The target is a nucleotidyltransferase domain-containing protein from Congzhengia.

Target sequence: MDLEKWLKEYEEKIKGLFHSRILFLGLQGSYSRGEADENSDIDVVLILDQVTADDLKQYRKAIDHMDYREKICGFVAGEKEISGWERADLFQFYYDTVPIIGSLDYFVPAPGREEAVRAVVAGACGIYHGASHNFLHGQSGAVLNGLCKTAAFVMRARLFCETGTFFRTRAELYAAADKTERELLDAGQRLKSDETLLKAEFETITQTLLSWTSEMVQKYSKQVGKYI

Starting nanobody (VHH), numbered sequentially rather than by an antibody scheme: QVQLVESGGGLVQAGGSLRLSCAASGFTLSSFNSHWYRQAPGKEREWVAAILPKGDSTHYADSVKGRFTISRDNAKNTVYLQMNSLKPEDTAVYYCNVFNNDDPDEFLEYWGQGTQVTVSS

Co-folded model of the target and the binder:
Amino acid sequence: MDLEKWLKEYEEKIKGLFHSRILFLGLQGSYSRGEADENSDIDVVLILDQVTADDLKQYRKAIDHMDYREKICGFVAGEKEISGWERADLFQFYYDTVPIIGSLDYFVPAPGREEAVRAVVAGACGIYHGASHNFLHGQSGAVLNGLCKTAAFVMRARLFCETGTFFRTRAELYAAADKTERELLDAGQRLKSDETLLKAEFETITQTLLSWTSEMVQKYSKQVGKYI
Amino acid sequence: QVQLVESGGGLVQAGGSLRLSCAASGFTLSSFNSHWYRQAPGKEREWVAAILPKGDSTHYADSVKGRFTISRDNAKNTVYLQMNSLKPEDTAVYYCNVFNNDDPDEFLEYWGQGTQVTVSS
């Protein structure tokens, strides 16, 4: 896919539909990081002055005719919604989005260590629950792959707490990660290319996720209240 | 009796240099993750630089890369911020922050009171 050409077509359609109502347009996810493959979603971010059901109907009509319609994913919201967005979600959202029109700075201040701490705790809790549930009920390689992907973003938040830096790409993250985190990144890479798990590997990866996320919760939950 | 004390701020012309110091007393700085923050009037506090205890790895905000250098002298129990090629937009109160969360049962964090840096055009 020619991403630059596709994004120009997308931008033209959205401008034609919403004009001055467009407050922000951006791209996030693996396409924004140069890490996309044939199975990747195109995660577009659209912020309007407001969003109604009729706006969503018109948006859908505009994108239904685009190439790769089945891959179009992402985020559509109004100004009021983004300005009040959940702080843990805001951290990853802010740093993983590449702007095309406008700037997220118009809506929210750049997230700092407080938001990163919340992202670590919230993400780690979700992974711990997901890993436990999958072990007990589904034993799915696909679910485990998803948990490893989420863990990579928790690693980015943890490292931001220490370094003030958001390591966007896998290469940057891997270079900065500790031994356990590199093991999880390696596991996620293997699962991405082949979701067929050896039974011994499933248990080992699950144990690593549980112990790592437990450590993240223990280390970072004490910080949550200190930053107001 | 734990203290962090910043010093070295002042008035300087654009293009000039200053070195900020953050002296720790009552604890040993060498195992702490050390940061500089700054806050301009009417703005939120902004992260500037970090130096990690392991390997003395250094990290900088994009707005100061190539101009500022963070360092640590463990013998003097002090973290420094060398600020070169100063711009009026660097005008702020600069705060030293250190933390250690290596022990899951104990989170230690200290802040200095801040030192004013004013860069005139």
């Amino acid at each position: 896919m020619d991403l630059e050409k596709w994004l120009k077509e997308y931008e033209e359609k959205i401008k034609g539909l919403f004009h001055s109502r467009i407050l922000f347009l951006g791209l996030q996810g693996s396409y924004s990081r140069g890490e996309a493959d044939e199975n990747s979603d195109i995660d577009v971010v659209l912020i309007l002055d407001q969003v109604t059901a009729d706006d969503l109907k018109q948006y859908r009509k505009a994108i239904d005719h685009m190439d790769y319609r089945e891959k179009i994913c992402g985020f559509v919201a109004g100004e009021k919604e983004i300005s009040g967005w959940e702080r843990a979600d805001l951290f990853q959202f802010y740093y993983d989005t590449v702007p095309i029109i406008g700037s997220l700075d118009y809506f929210v201040p750049a997230p700092g260590r407080e938001e990163a701490v919340r992202a670590v705790v919230a993400g780690a809790c979700g992974i711990y629950h997901g890993a436990s549930h999958n072990f007990l009920h589904g034993q799915s390689g696909a679910v485990l792959n998803g948990l490893c992907k989420t863990a990579a973003f928790v690693m980015r938040a943890r490292l931001f707490c220490e370094t003030g830096t958001f390591f966007r790409t896998r290469a940057e993250l891997y270079a900065a990660a500790d031994k356990t985190e590199r093991e999880l990144l390696d596991a996620g890479q293997r699962l991405k290319s082949d979701e067929t798990l050896l039974k011994a590997e499933f248990e080992t990866i699950t144990q690593t996720l549980l112990s790592w996320t437990s450590e993240m919760v223990q280390k970072y939950s004490k910080q949550v209240g200190k930053y107001i | 009796q734990v203290q962090l004390v910043e010093s070295g701020g002042g008035l300087v012309q654009a293009g000039g240099s200053l070195r900020l110091s953050c002296a720790a007393s009552g604890f040993t700085l060498s195992s702490f993750n050390s940061h500089w923050y700054r806050q301009a009037p009417g703005k939120e506090r902004e992260w500037v630089a970090a130096i990690l205890p392991k390997g003395d790895s250094t990290h900088y905000a994009d707005s100061v890369k190539g101009r500022f250098t963070i360092s640590r002298d463990n013998a003097k129990n002090t973290v420094y911020l060398q600020m070169n090629s100063l711009k009026p937009e660097d005008t702020a109160v600069y705060y030293c922050n250190v933390f250690n969360n290596d022990d899951p049962d104990e989170f230690l964090e200290y802040w200095g009171q801040g030192t004013q840096v004013t860069v005139s055009s």

All structures and outcomes described here are computational predictions, and none has been measured in an experiment.

## Step 1: N101A

The mutation N101A, in the binder's CDR3, gives a large predicted loss against the starting design. Asn101 only grazes target residues Lys219, Tyr220 and Gln223, yet with alanine the nanobody can no longer be placed reliably. Such light contacts hardly explain the loss, so the amide may also help shape the loop. The starting sequence remains the working design.

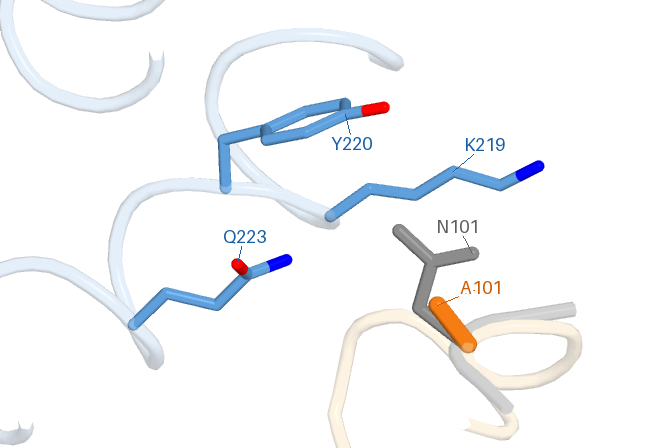
N101A laid onto the earlier pose, with the old side chain in gray, the new one in orange and target Lys219, Tyr220 and Gln223 in blue. The close-ups each come from a single predicted structure, whose polar contacts are dashed; some don't hold up in repeat predictions, and the text doesn't count them.

## Step 2: P104R

P104R, also in CDR3, is expected to reduce affinity sharply and is not kept. Pro104 rests against target Gln218 and makes a backbone hydrogen bond to target Lys222, whereas the arginine variant has no dependable binding mode. A long, positive side chain may be unwelcome so near the lysines of this target helix.

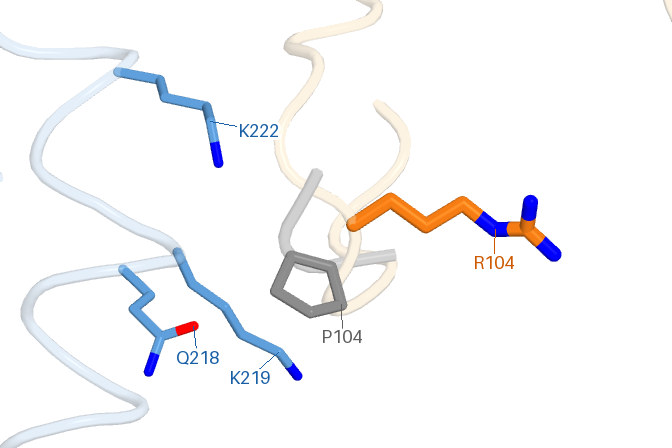
P104R laid onto the earlier pose, beside target Gln218, Lys219 and Lys222.

## Step 3: F107A

A large predicted loss follows from F107A, which is discarded. In CDR3, Phe107 lies against target Gln223 and Lys226, where the helix gives way to a loop. With alanine the arrangement of the complex becomes uncertain, probably because a methyl group cannot replace the broad surface of the ring.

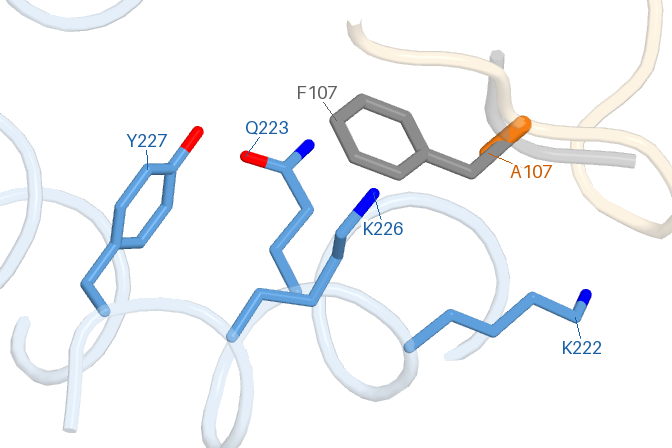
F107A superimposed on the earlier pose, with target Lys222, Gln223, Lys226 and Tyr227.

## Step 4: D102N

D102N brings a large predicted loss and is set aside. Asp102 of CDR3 only brushes target Lys219, but the asparagine variant finds no convincing placement. Since the mutation preserves size while removing charge, the carboxylate may matter through attraction to that lysine or through the conformation of the loop.

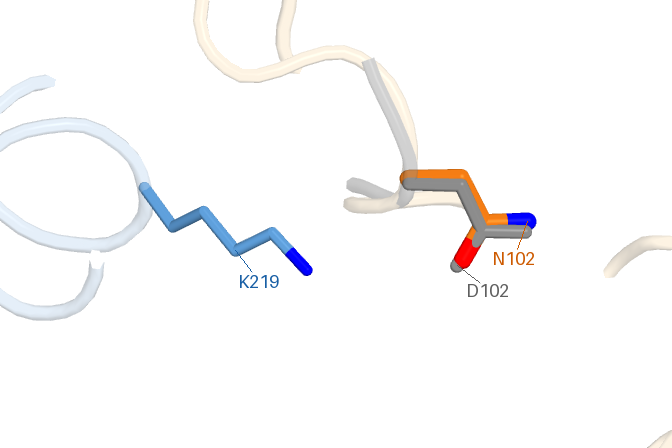
D102N laid onto the earlier pose, near target Lys219.

## Step 5: P104I

P104I is expected to enhance affinity greatly, and the variant becomes the working design. Ile104 retains proline's packing against target Gln218 and the backbone hydrogen bond to target Lys222, and it also reaches target Glu215. These residues occupy successive turns of one helix face. The branched, uncharged side chain plausibly covers their aliphatic portions more fully, and release of proline's backbone constraint may contribute.

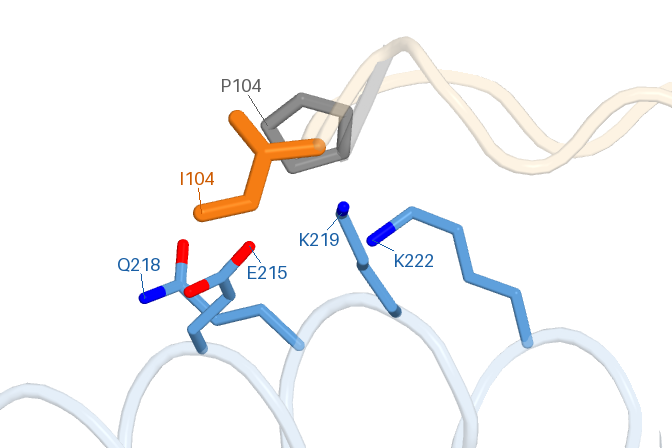
P104I beside target Glu215, Gln218, Lys219 and Lys222.

## Step 6: H59F

Adding H59F in CDR2 yields a predicted gain, and it is carried forward with P104I. His59 sits against target Thr163, while Phe59 contacts both Thr163 and target Phe167. Binder Leu52 gives up its own contact with Thr163, but the new pairing of nonpolar aromatic rings appears to outweigh that cost.

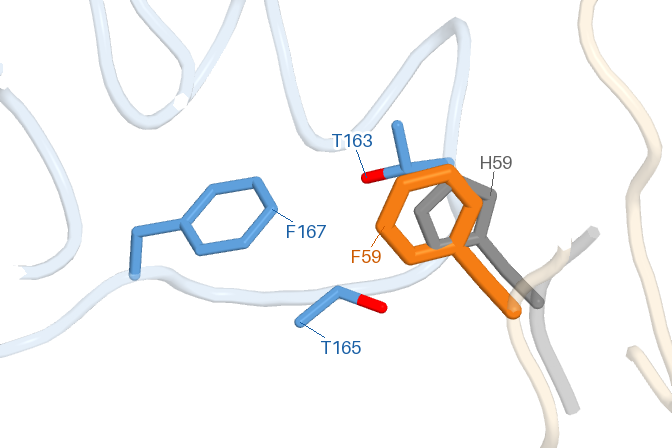
H59F with target Thr163, Thr165 and Phe167.

## Step 7: F99Y

Relative to the working design, now P104I+H59F, F99Y is a large predicted loss and is dropped. Either ring at this CDR3 position leans on target Arg113, and tyrosine adds a hydrogen bond to the backbone of target Cys161. The contacts therefore do not explain the result. One possibility is that accommodating and desolvating the hydroxyl costs more than the bond returns.

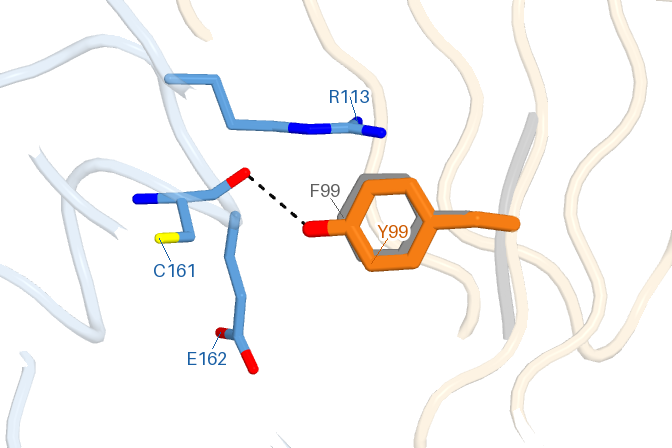
F99Y with target Arg113, Cys161 and Glu162.

## Step 8: N33G

The CDR1 mutation N33G is expected to reduce affinity substantially, so Asn33 stays. Its marginal contact with target Glu162 disappears with glycine, while binder Asn101 gains a backbone hydrogen bond to target Lys219. These changes seem too small to account for the loss, which may instead reflect a more flexible CDR1.

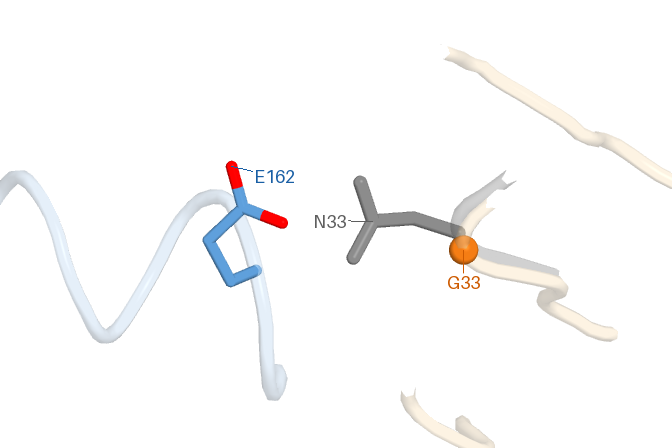
N33G near target Glu162.

## Step 9: E109L

E109L produces a large predicted loss and is rejected. Glu109 of CDR3 forms a salt bridge with target Arg113, whereas leucine makes no lasting contact with the target. The nanobody also shifts, and its Phe99 no longer rests on Arg113. This suggests that the charge pair both attracts the target and helps align the neighboring packing.

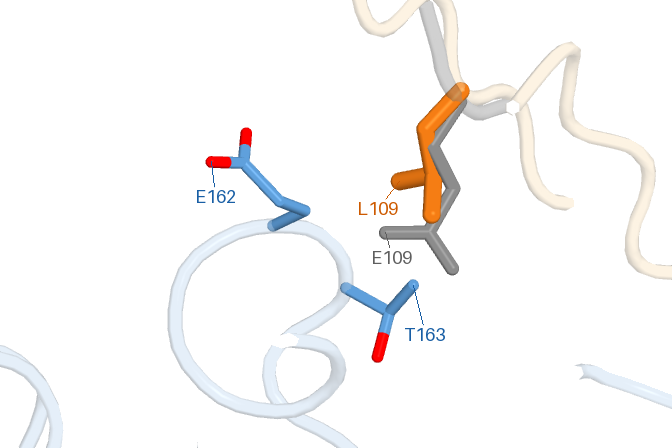
E109L with the old binder laid onto the new pose, showing target Glu162 and Thr163.

## Step 10: D105E

With D105E, predicted affinity is essentially unchanged, and the working design keeps Asp105. Either acid at this CDR3 position makes only glancing contact with target Lys222. The charge is conserved, and the extra methylene apparently neither finds a partner nor gets in the way.

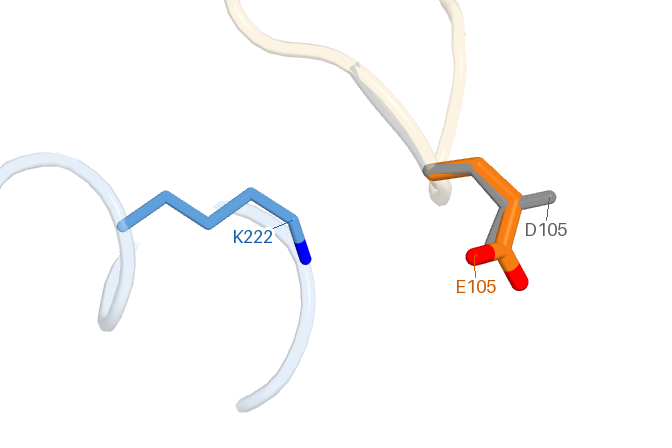
D105E near target Lys222.

## Step 11: I104D

I104D leads to a large predicted loss, so isoleucine is retained. The packing against target Glu215 and Gln218 is gone, and Asp104 only skims target Lys222, whose hydrogen bond passes to the backbone of binder Asp105. Binder Asp103 also comes close to the like-charged Glu215. Lost nonpolar contact and repulsion from an already acidic loop probably both contribute.

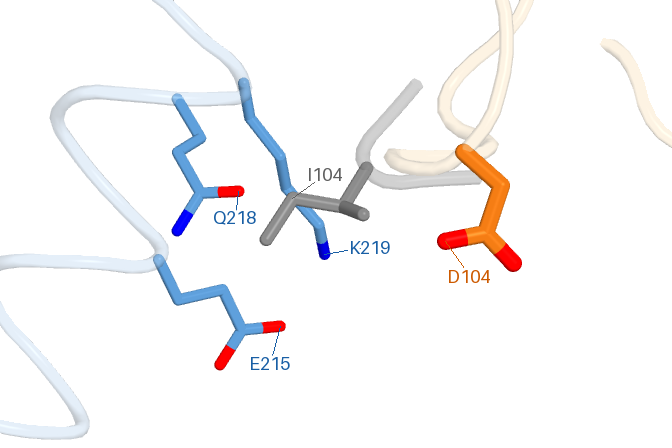
I104D beside target Glu215, Gln218 and Lys219.

## Step 12: F107W

F107W is expected to reduce affinity markedly and is not adopted. Phenylalanine fits against target Gln223 and Lys226, but tryptophan leaves the binding mode unresolved. Taken with the alanine result, this suggests a site sensitive to size and shape, where aromatic character alone is insufficient.

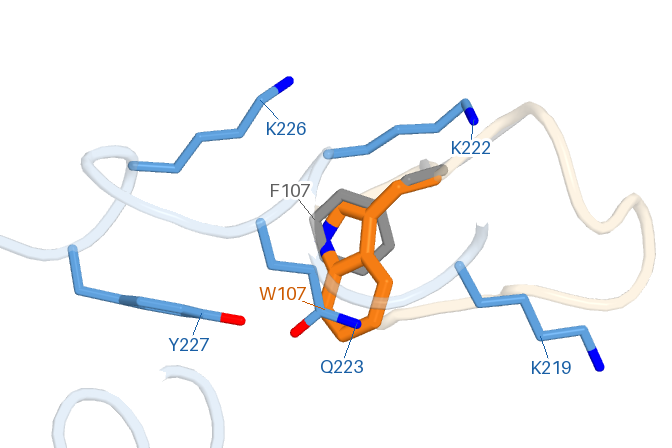
F107W laid onto the earlier pose, with target Lys219, Lys222, Gln223, Lys226 and Tyr227.

## Step 13: I104Y

The outcome of I104Y is a large predicted loss, leaving the working design as it was. Whereas Ile104 lies along target Glu215 and Gln218 and bonds through its backbone to target Lys222, the tyrosine variant cannot be positioned with confidence. Its long, rigid ring may be too bulky for a place that accommodates proline and isoleucine.

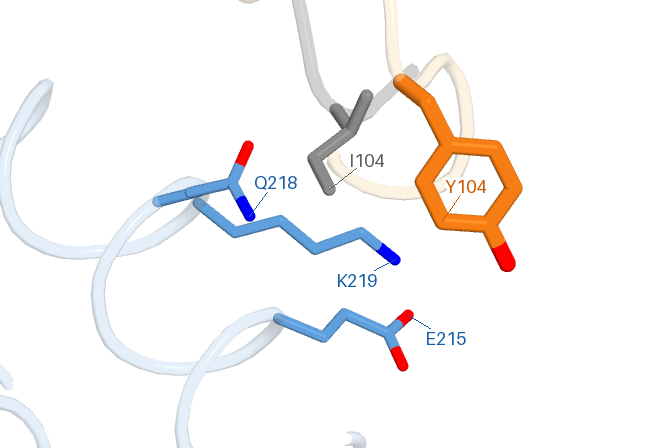
I104Y superimposed on the earlier pose, with target Glu215, Gln218 and Lys219.

## Step 14: D102Y

D102Y is expected to reduce affinity strongly and is discarded. The faint contact of Asp102 with target Lys219 gives way to a complex of uncertain geometry. Asparagine and tyrosine differ greatly in size but both lack the negative charge, which points to the carboxylate as the useful feature, although its role remains unclear.

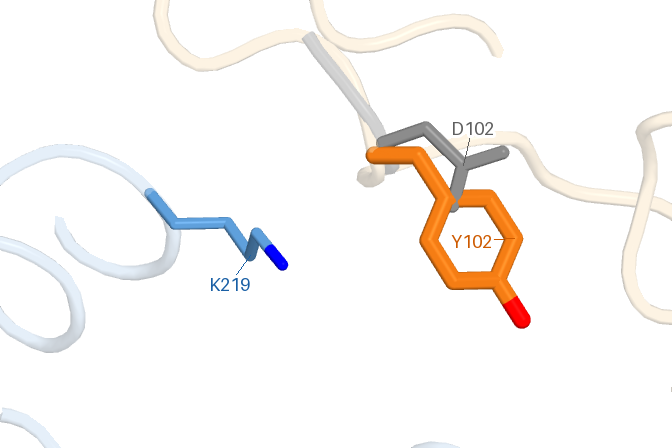
D102Y near target Lys219.

## Step 15: N101E

N101E results in a large predicted loss and is not carried forward. In the working design, Asn101 rests against target Lys219. Glutamate instead forms hydrogen bonds to target Tyr220 and Gln223, but brings its charge close to target Glu162, and the repulsion may outweigh those bonds. Given the earlier loss with alanine, the position seems to suit a neutral, polar side chain.

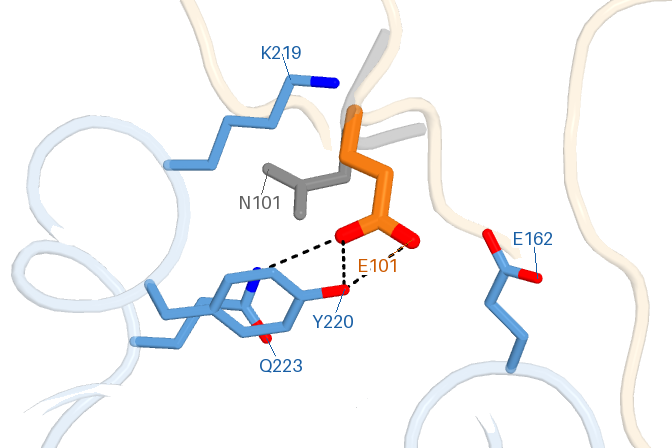
N101E among target Glu162, Lys219, Tyr220 and Gln223.

## The resulting design

The best design overall is H59F+P104I, which has a confidently modelled interface and a large predicted gain in affinity over the starting nanobody.

Final sequence: QVQLVESGGGLVQAGGSLRLSCAASGFTLSSFNSHWYRQAPGKEREWVAAILPKGDSTFYADSVKGRFTISRDNAKNTVYLQMNSLKPEDTAVYYCNVFNNDDIDEFLEYWGQGTQVTVSS

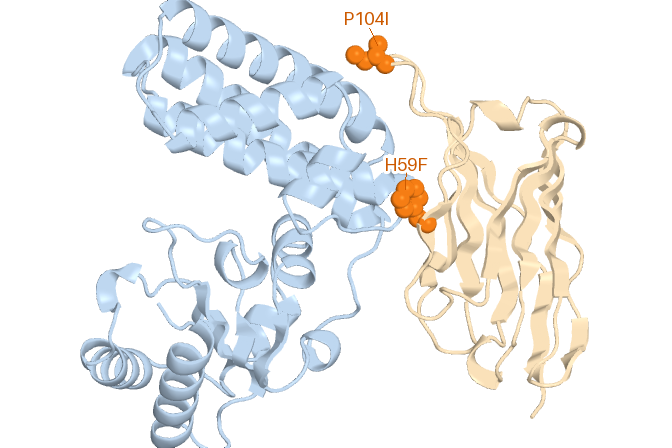
The whole final complex, with the target in pale blue, the binder in pale orange and the side chains of H59F+P104I as orange spheres.

## What the target favors

Along the target helix from Glu215 to Gln223, the predictions favor closely fitted, uncharged packing from CDR3. Binder position 104 does best with isoleucine, which improves on proline, while arginine, aspartate and tyrosine all bring large predicted losses. Position 107 prefers phenylalanine to both a smaller and a larger side chain. Nearby, the neutral amide of Asn101 and the acid of Asp102 are worth preserving despite their modest contacts, and position 105 accepts either acid.

Around target Arg113, the predictions favor an acidic partner at binder position 109 and phenylalanine over tyrosine at position 99. Across target residues Glu162 to Phe167, they favor a nonpolar aromatic ring at binder position 59 and asparagine over glycine at position 33. Binder His35, Trp47, Ala50 and Leu52 also contact this stretch, and binder Asn97 forms a hydrogen bond to Arg113, but alternatives at these positions are untested.

The changes to avoid, on these predictions, are breaking the salt bridge to target Arg113, placing new negative charge near target Glu162 or Glu215, and trimming a loop residue merely because it makes little contact. An added hydrogen bond is no assurance of improvement here: both predicted gains come from nonpolar side chains that keep their position's existing contacts and extend them to a neighboring target residue.